The starting design was a nanobody modelled against a largely helical face of an Rni-like superfamily protein from Anaeramoeba flamelloides.

Target sequence: MGMVIDELSQRQKEEFKNDLQRLILNDQTFTVLTLNYQIGDEEMQALSESLKINQTLTYLCFPQKRIGTKSMQALGEALKVNQTLTHLFLNNRIGTEGMQALGEALKVNQTLTQLELSRNEIGDAAM

Starting nanobody: EVQLVESGGGVVQPGGSLRLSCAASGSISGIVVMAWYRQAPGKQRELVALIVGSIVITSADSVKGRFTISRVNAKDTVYLQMNSLRPEDTALYYCYMVQRVGRGLYDYWGQGTLVTVSS

Residues are numbered sequentially along each chain, without antibody-specific numbering. The nanobody's CDR2 lay across target Lys17, Leu20, Gln21, Ile24, Ala46 and Glu49, while CDR1 and CDR3 converged on target Ile53. Framework Leu47 rested against target Gln21 and Leu25. All structures and effects on binding described here were computed, not measured.

## Mutant 1: position 50

Methionine in place of Leu50 was predicted to diminish binding sharply. The leucine had packed against target Ile24, and the mutant could not be placed reliably on the target. Both side chains are hydrophobic, so leucine's compact, branched shape probably mattered.

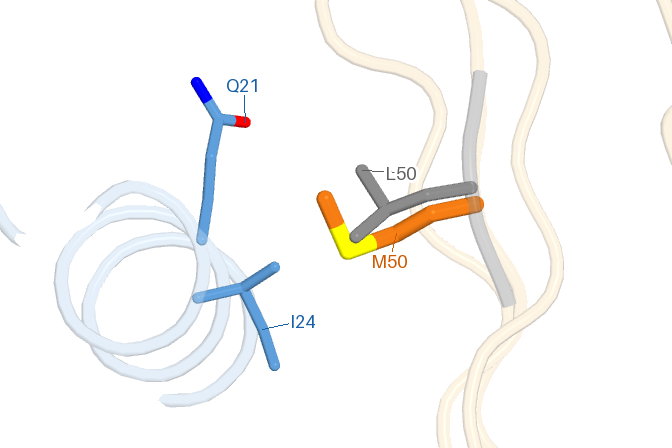
Methionine in place of Leu50 near target Gln21 and Ile24, with the old side chain gray, the new one orange and target residues blue. Here and below, any dashes link polar atoms that lie close in one sampled model; only those that persist from model to model count as bonds in the text.

## Mutant 2: position 53

Serine in place of Gly53 left the ranking essentially unchanged. Glycine had no consistent partner, whereas serine touched target Ala46, and binder Arg100 gained a salt bridge to target Glu49. However, binder Val32 and Val33 lost target Ile53, and binder Val52 lost Glu49. Gains and losses may have cancelled, and the serine was not kept.

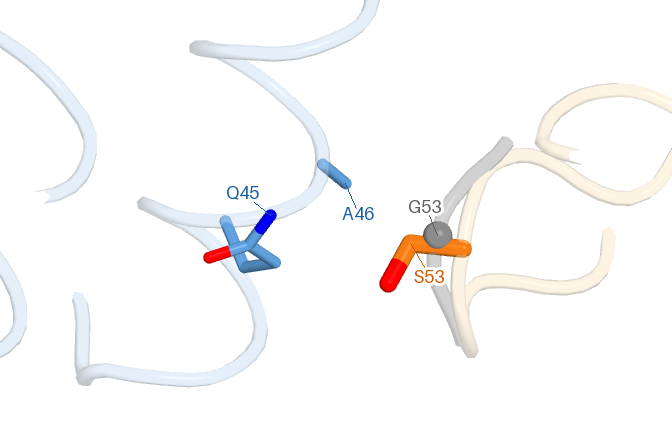
Serine in place of Gly53, beside target Gln45 and Ala46.

## Mutant 3: positions 52, 56 and 105

Aspartate in place of Val52, tyrosine in place of Val56 and valine in place of Leu105 together ranked far worse, with no dependable binding pose. Val52 had packed against target Ile24, Ala46 and Glu49, an unpromising setting for a negative charge. Val56 had hydrogen-bonded through its backbone to target Lys17, and Leu105 had touched target Ile53, so the cause could not be isolated.

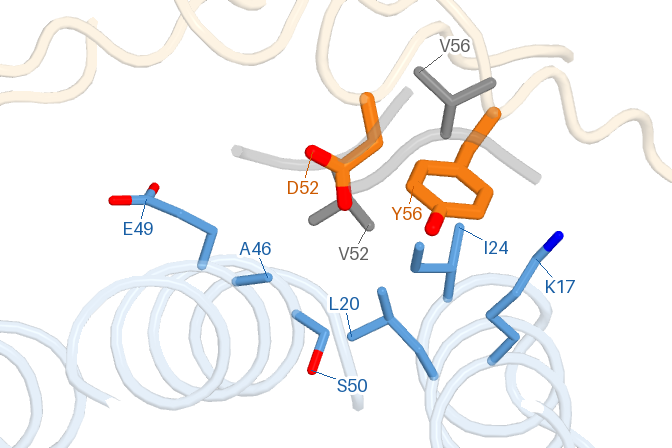
Aspartate in place of Val52 and tyrosine in place of Val56, with target Lys17, Ile24, Ala46 and Glu49.

## Mutant 4: positions 52, 55 and 105

With serine in place of Val52, valine in place of Ile55 and valine in place of Leu105, the nanobody was predicted to bind worse. Its position became uncertain. Each replacement shrank a hydrophobic side chain, including Ile55, which had reached target Lys17, Leu20 and Ala46. Reduced packing was a plausible explanation.

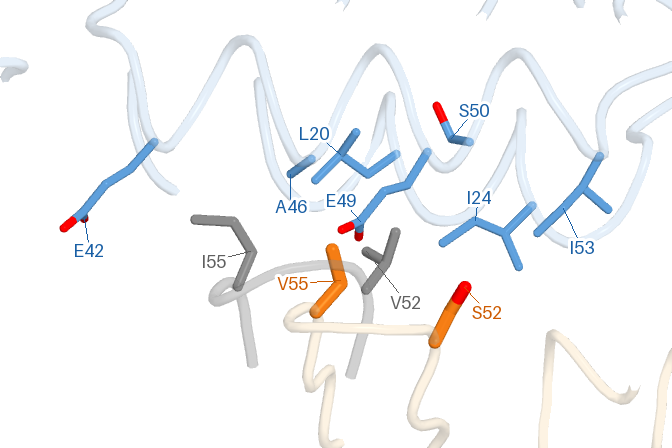
Serine in place of Val52 and valine in place of Ile55, near target Leu20, Ile24 and Ala46.

## Mutant 5: positions 52, 56 and 57

Tryptophan in place of Val52, tyrosine in place of Val56 and glutamine in place of Ile57 made a mutant far inferior by the score. No convincing complex emerged. Two large rings may have crowded CDR2, while polar glutamine may have been a poor substitute for isoleucine's packing against target Lys17 and Leu20.

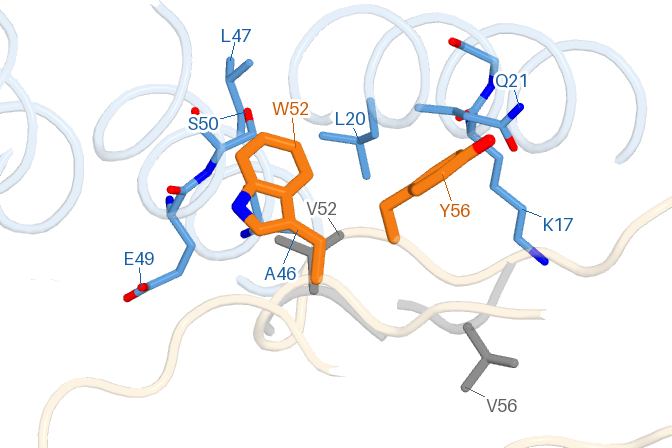
Tryptophan in place of Val52 and tyrosine in place of Val56, overlaid on the earlier pose near target Lys17, Leu20 and Ala46.

## Mutant 6: positions 32, 59 and 103

Methionine in place of Val32, with threonine in place of both Ser59 and Arg103, ranked much worse. The original residues had, respectively, packed against target Ile53 and hydrogen-bonded to target Gln21 and the backbone of target Val108. Without a trustworthy pose, it was unclear which replacement mattered.

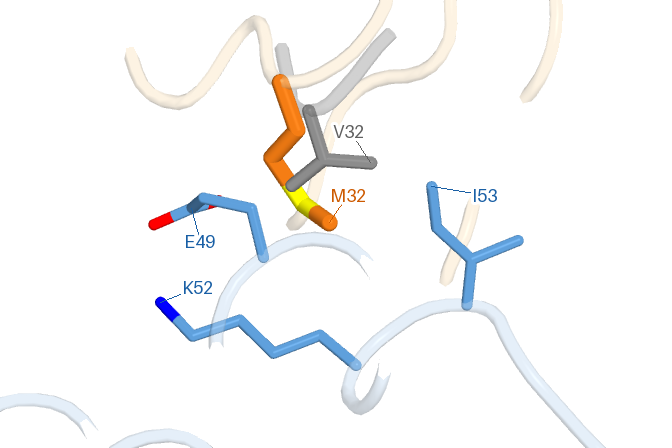
Methionine in place of Val32, with target Glu49, Lys52 and Ile53.

## Mutant 7: positions 33, 57 and 100

Leucine in place of Val33, tyrosine in place of Ile57 and glutamine in place of Arg100 were predicted to diminish binding greatly, leaving the pose unresolved. Val33 had bridged target Ile24 and Ile53, and extra bulk there or at position 57 may have fitted poorly. Glutamine also shortened a side chain that had lain against target Lys52 and Val81.

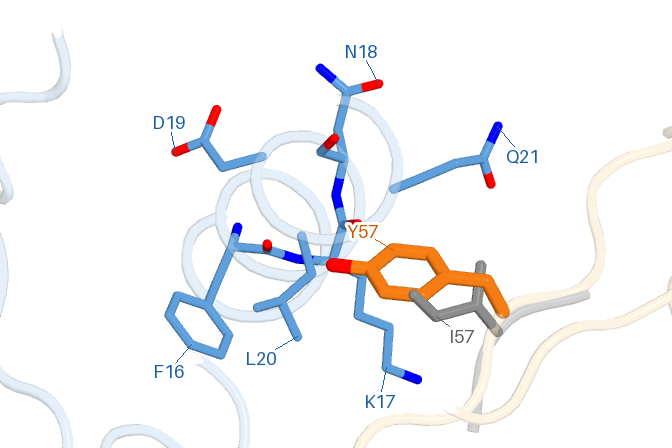
Tyrosine in place of Ile57, superimposed on the earlier pose beside target Lys17, Leu20 and Gln21.

## Mutant 8: positions 50, 59 and 100

The mutant with isoleucine in place of Leu50, threonine in place of Ser59 and aspartate in place of Arg100 ranked far worse. It had no reliable placement. The first two replacements introduced branching next to the backbone, possibly awkward beside target Ile24 and Gln21, and aspartate lacked arginine's reach toward target Val81.

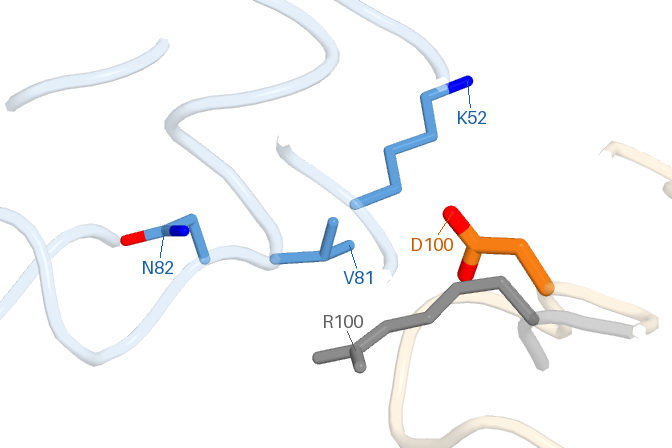
Aspartate in place of Arg100, overlaid on the earlier pose with target Lys52 and Val81.

## Mutant 9: position 105

Threonine in place of Leu105 was predicted to boost binding greatly. Like leucine, the smaller, more polar threonine packed against target Ile53. Binder Val33 lost its contact with that residue, and binder Val52 lost target Glu49, so the contacts did not explain the gain. This became the best design so far.

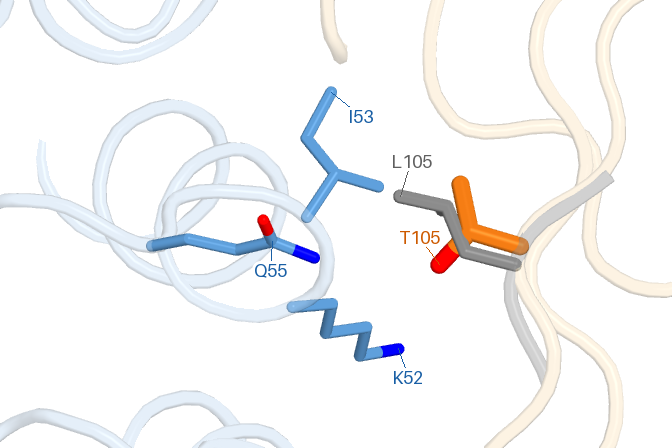
Threonine in place of Leu105, near target Lys52, Ile53 and Gln55.

## Mutant 10: position 98

Arginine in place of Val98 ranked about level with the best design so far. Arginine preserved valine's packing against target Ile53 and added a hydrogen bond to the backbone of target Ile24. Binder Thr105 lost its own contact with Ile53, perhaps offsetting that bond. The mutant was not carried forward.

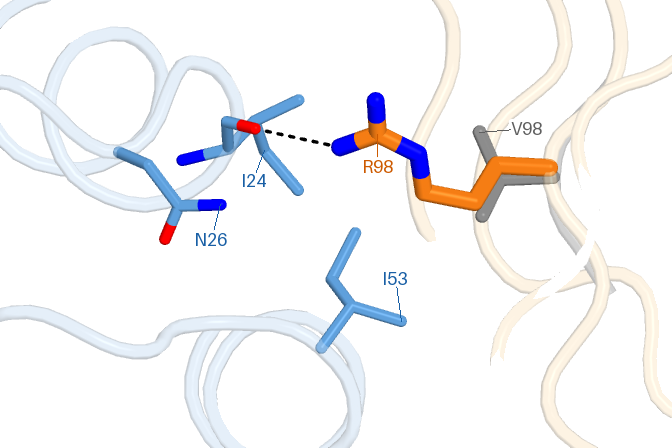
Arginine in place of Val98, with target Ile24, Asn26 and Ile53.

## Mutant 11: positions 56, 98 and 105

Proline in place of Val56, arginine in place of Val98 and leucine in place of Thr105 proved superior by the score. Proline retained the backbone hydrogen bond to target Lys17 and may have stiffened CDR2. Arg98 packed against target Ile53, and the restored leucine reached both Ile53 and target Gln55. Binder Val33 regained Ile53, while binder Val32 gained target Lys52. No single replacement could be credited, and all three were carried into the new best design so far.

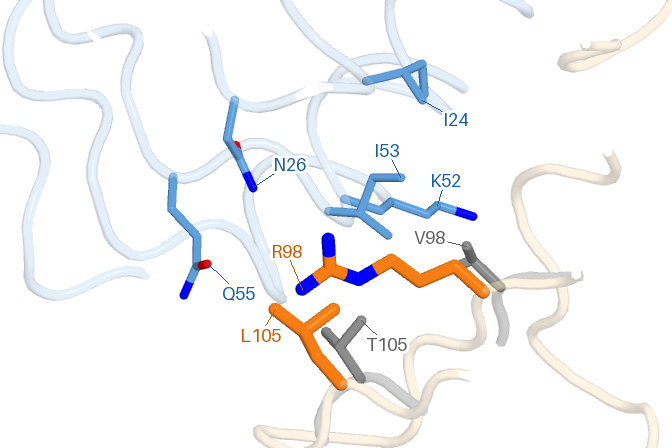
Arginine in place of Val98 and leucine in place of Thr105, around target Ile24, Ile53 and Gln55.

## Mutant 12: positions 54, 57 and 103

Methionine in place of Ser54, leucine in place of Ile57 and glycine in place of Arg103 were predicted to make binding much worse. Serine had hydrogen-bonded to target Glu42, whereas methionine found no steady partner. Leucine kept isoleucine's contacts with target Lys17, Leu20 and Gln21, and glycine gave up only a glancing touch on target Gln83. Binder Pro56 also lost its bond to Lys17, and binder Arg100 its packing against target Lys52. Weaker polar anchoring of CDR2 may have contributed.

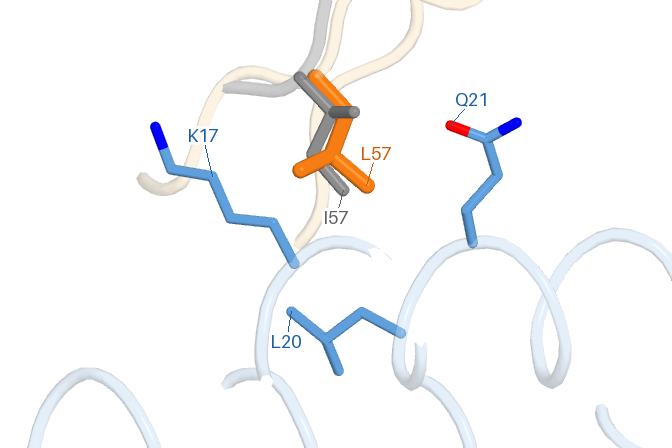
Leucine in place of Ile57, beside target Lys17, Leu20 and Gln21.

## Mutant 13: positions 33, 54 and 105

Alanine in place of Val33, methionine in place of Ser54 and phenylalanine in place of Leu105 ranked far worse. Close contacts became marginal: alanine merely grazed target Ile24, methionine target Glu42, and phenylalanine target Asn26, Ile53 and Gln55. Binder Arg100 lost its hydrogen bond to the backbone of target Lys52 and sat near that residue's like charge, while binder Val32 lost target Glu49 and Lys52. New packing by binder Leu47 and Leu50 against target Gln21 apparently did not compensate.

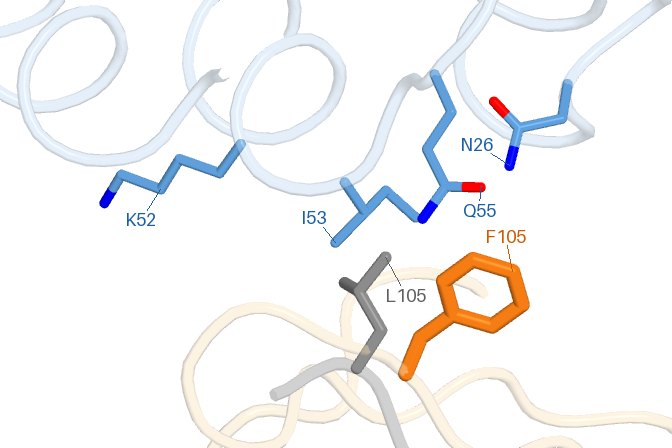
Phenylalanine in place of Leu105, with target Asn26, Ile53 and Gln55.

## Mutant 14: position 55

Leucine in place of Ile55 was far inferior by the score. Isoleucine had nestled among target Lys17, Leu20, Glu43 and Ala46, but its isomer yielded no credible pose. Since size and hydrophobicity hardly changed, the position of the branch probably mattered.

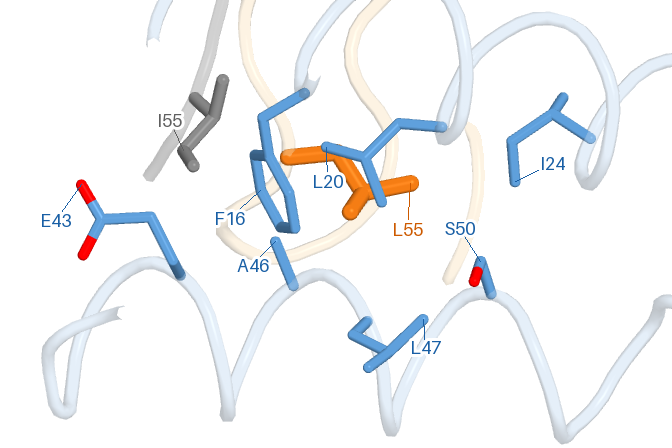
Leucine in place of Ile55, superimposed on the earlier pose near target Leu20, Glu43 and Ala46.

## Mutant 15: positions 55, 57 and 100

With valine in place of Ile55 and leucine in place of both Ile57 and Arg100, the nanobody was predicted to bind far worse. The complex was uncertain. Both isoleucines had packed against target Lys17 and Leu20, and reshaping them may have loosened that fit. A leucine side chain also lacked arginine's ability to hydrogen-bond to the backbone of target Lys52.

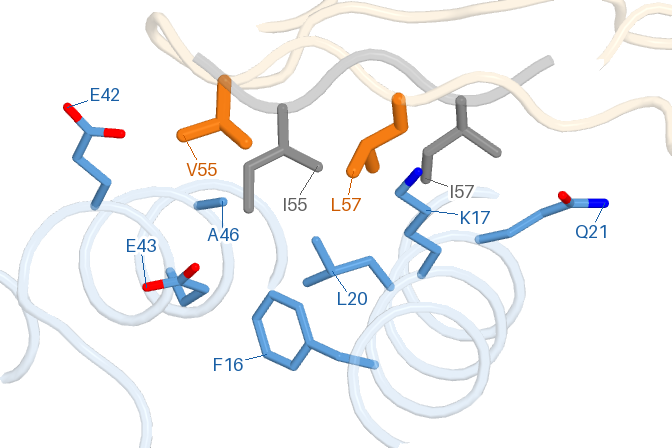
Valine in place of Ile55 and leucine in place of Ile57, near target Lys17, Leu20 and Ala46.

## Mutant 16: positions 52, 57 and 59

Threonine in place of Val52, arginine in place of Ile57 and histidine in place of Ser59 ranked much worse, without a settled pose. Threonine brought a hydroxyl to a site that had packed against target Ile24, arginine put positive charge near target Lys17, and histidine enlarged the hydrogen-bond partner of target Gln21. Any of these could have been responsible.

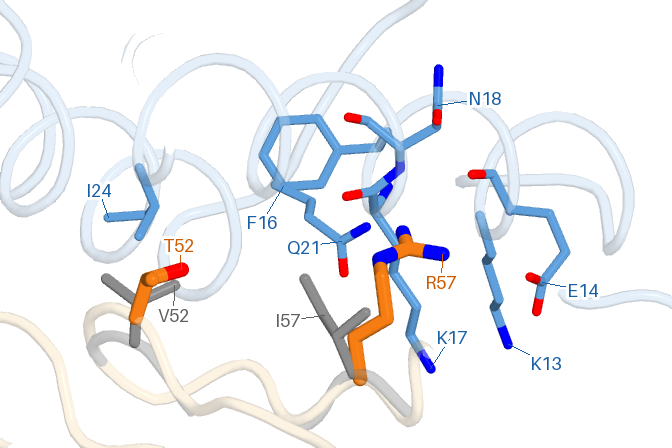
Threonine in place of Val52 and arginine in place of Ile57, overlaid on the earlier pose with target Lys17, Gln21 and Ile24.

## What the predictions favored

Mutant 11 was the best overall, ranking far better than the start, with a confidently predicted interface. Because Leu105 had been restored, it differed from the start only by Pro56 and Arg98.

Final nanobody: EVQLVESGGGVVQPGGSLRLSCAASGSISGIVVMAWYRQAPGKQRELVALIVGSIPITSADSVKGRFTISRVNAKDTVYLQMNSLRPEDTALYYCYMRQRVGRGLYDYWGQGTLVTVSS

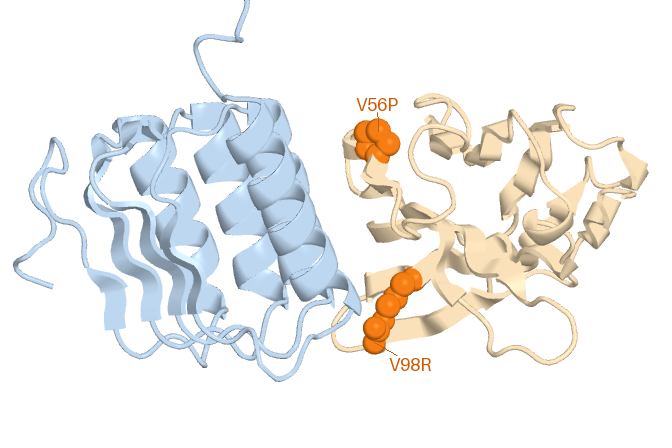
The final complex, with the target pale blue, the nanobody pale orange and side chains differing from the start as orange spheres.

The predictions favored branched aliphatic side chains against target Lys17, Leu20, Ile24 and Ala46. The evidence was clearest for binder Ile55 and Leu50, where conservative single replacements were very costly. Binder Val33, Val52 and Ile57 also packed here, but were changed only in combinations.

Around target Ile53, the favored arrangement combined binder Val32, Val33, Arg98 and Leu105, although threonine at 105 had outranked leucine in the starting background. Hydrogen bonds framed this packing: binder Ser54 to target Glu42, the backbone of binder Pro56 to target Lys17, binder Ser59 to target Gln21, and binder Arg100 to the backbone of target Lys52.

On these predictions, the changes to avoid were reshaping Leu50 or Ile55 and, less certainly, adding polarity or aromatic bulk at positions 52 and 57 or giving up the two serines or Arg100.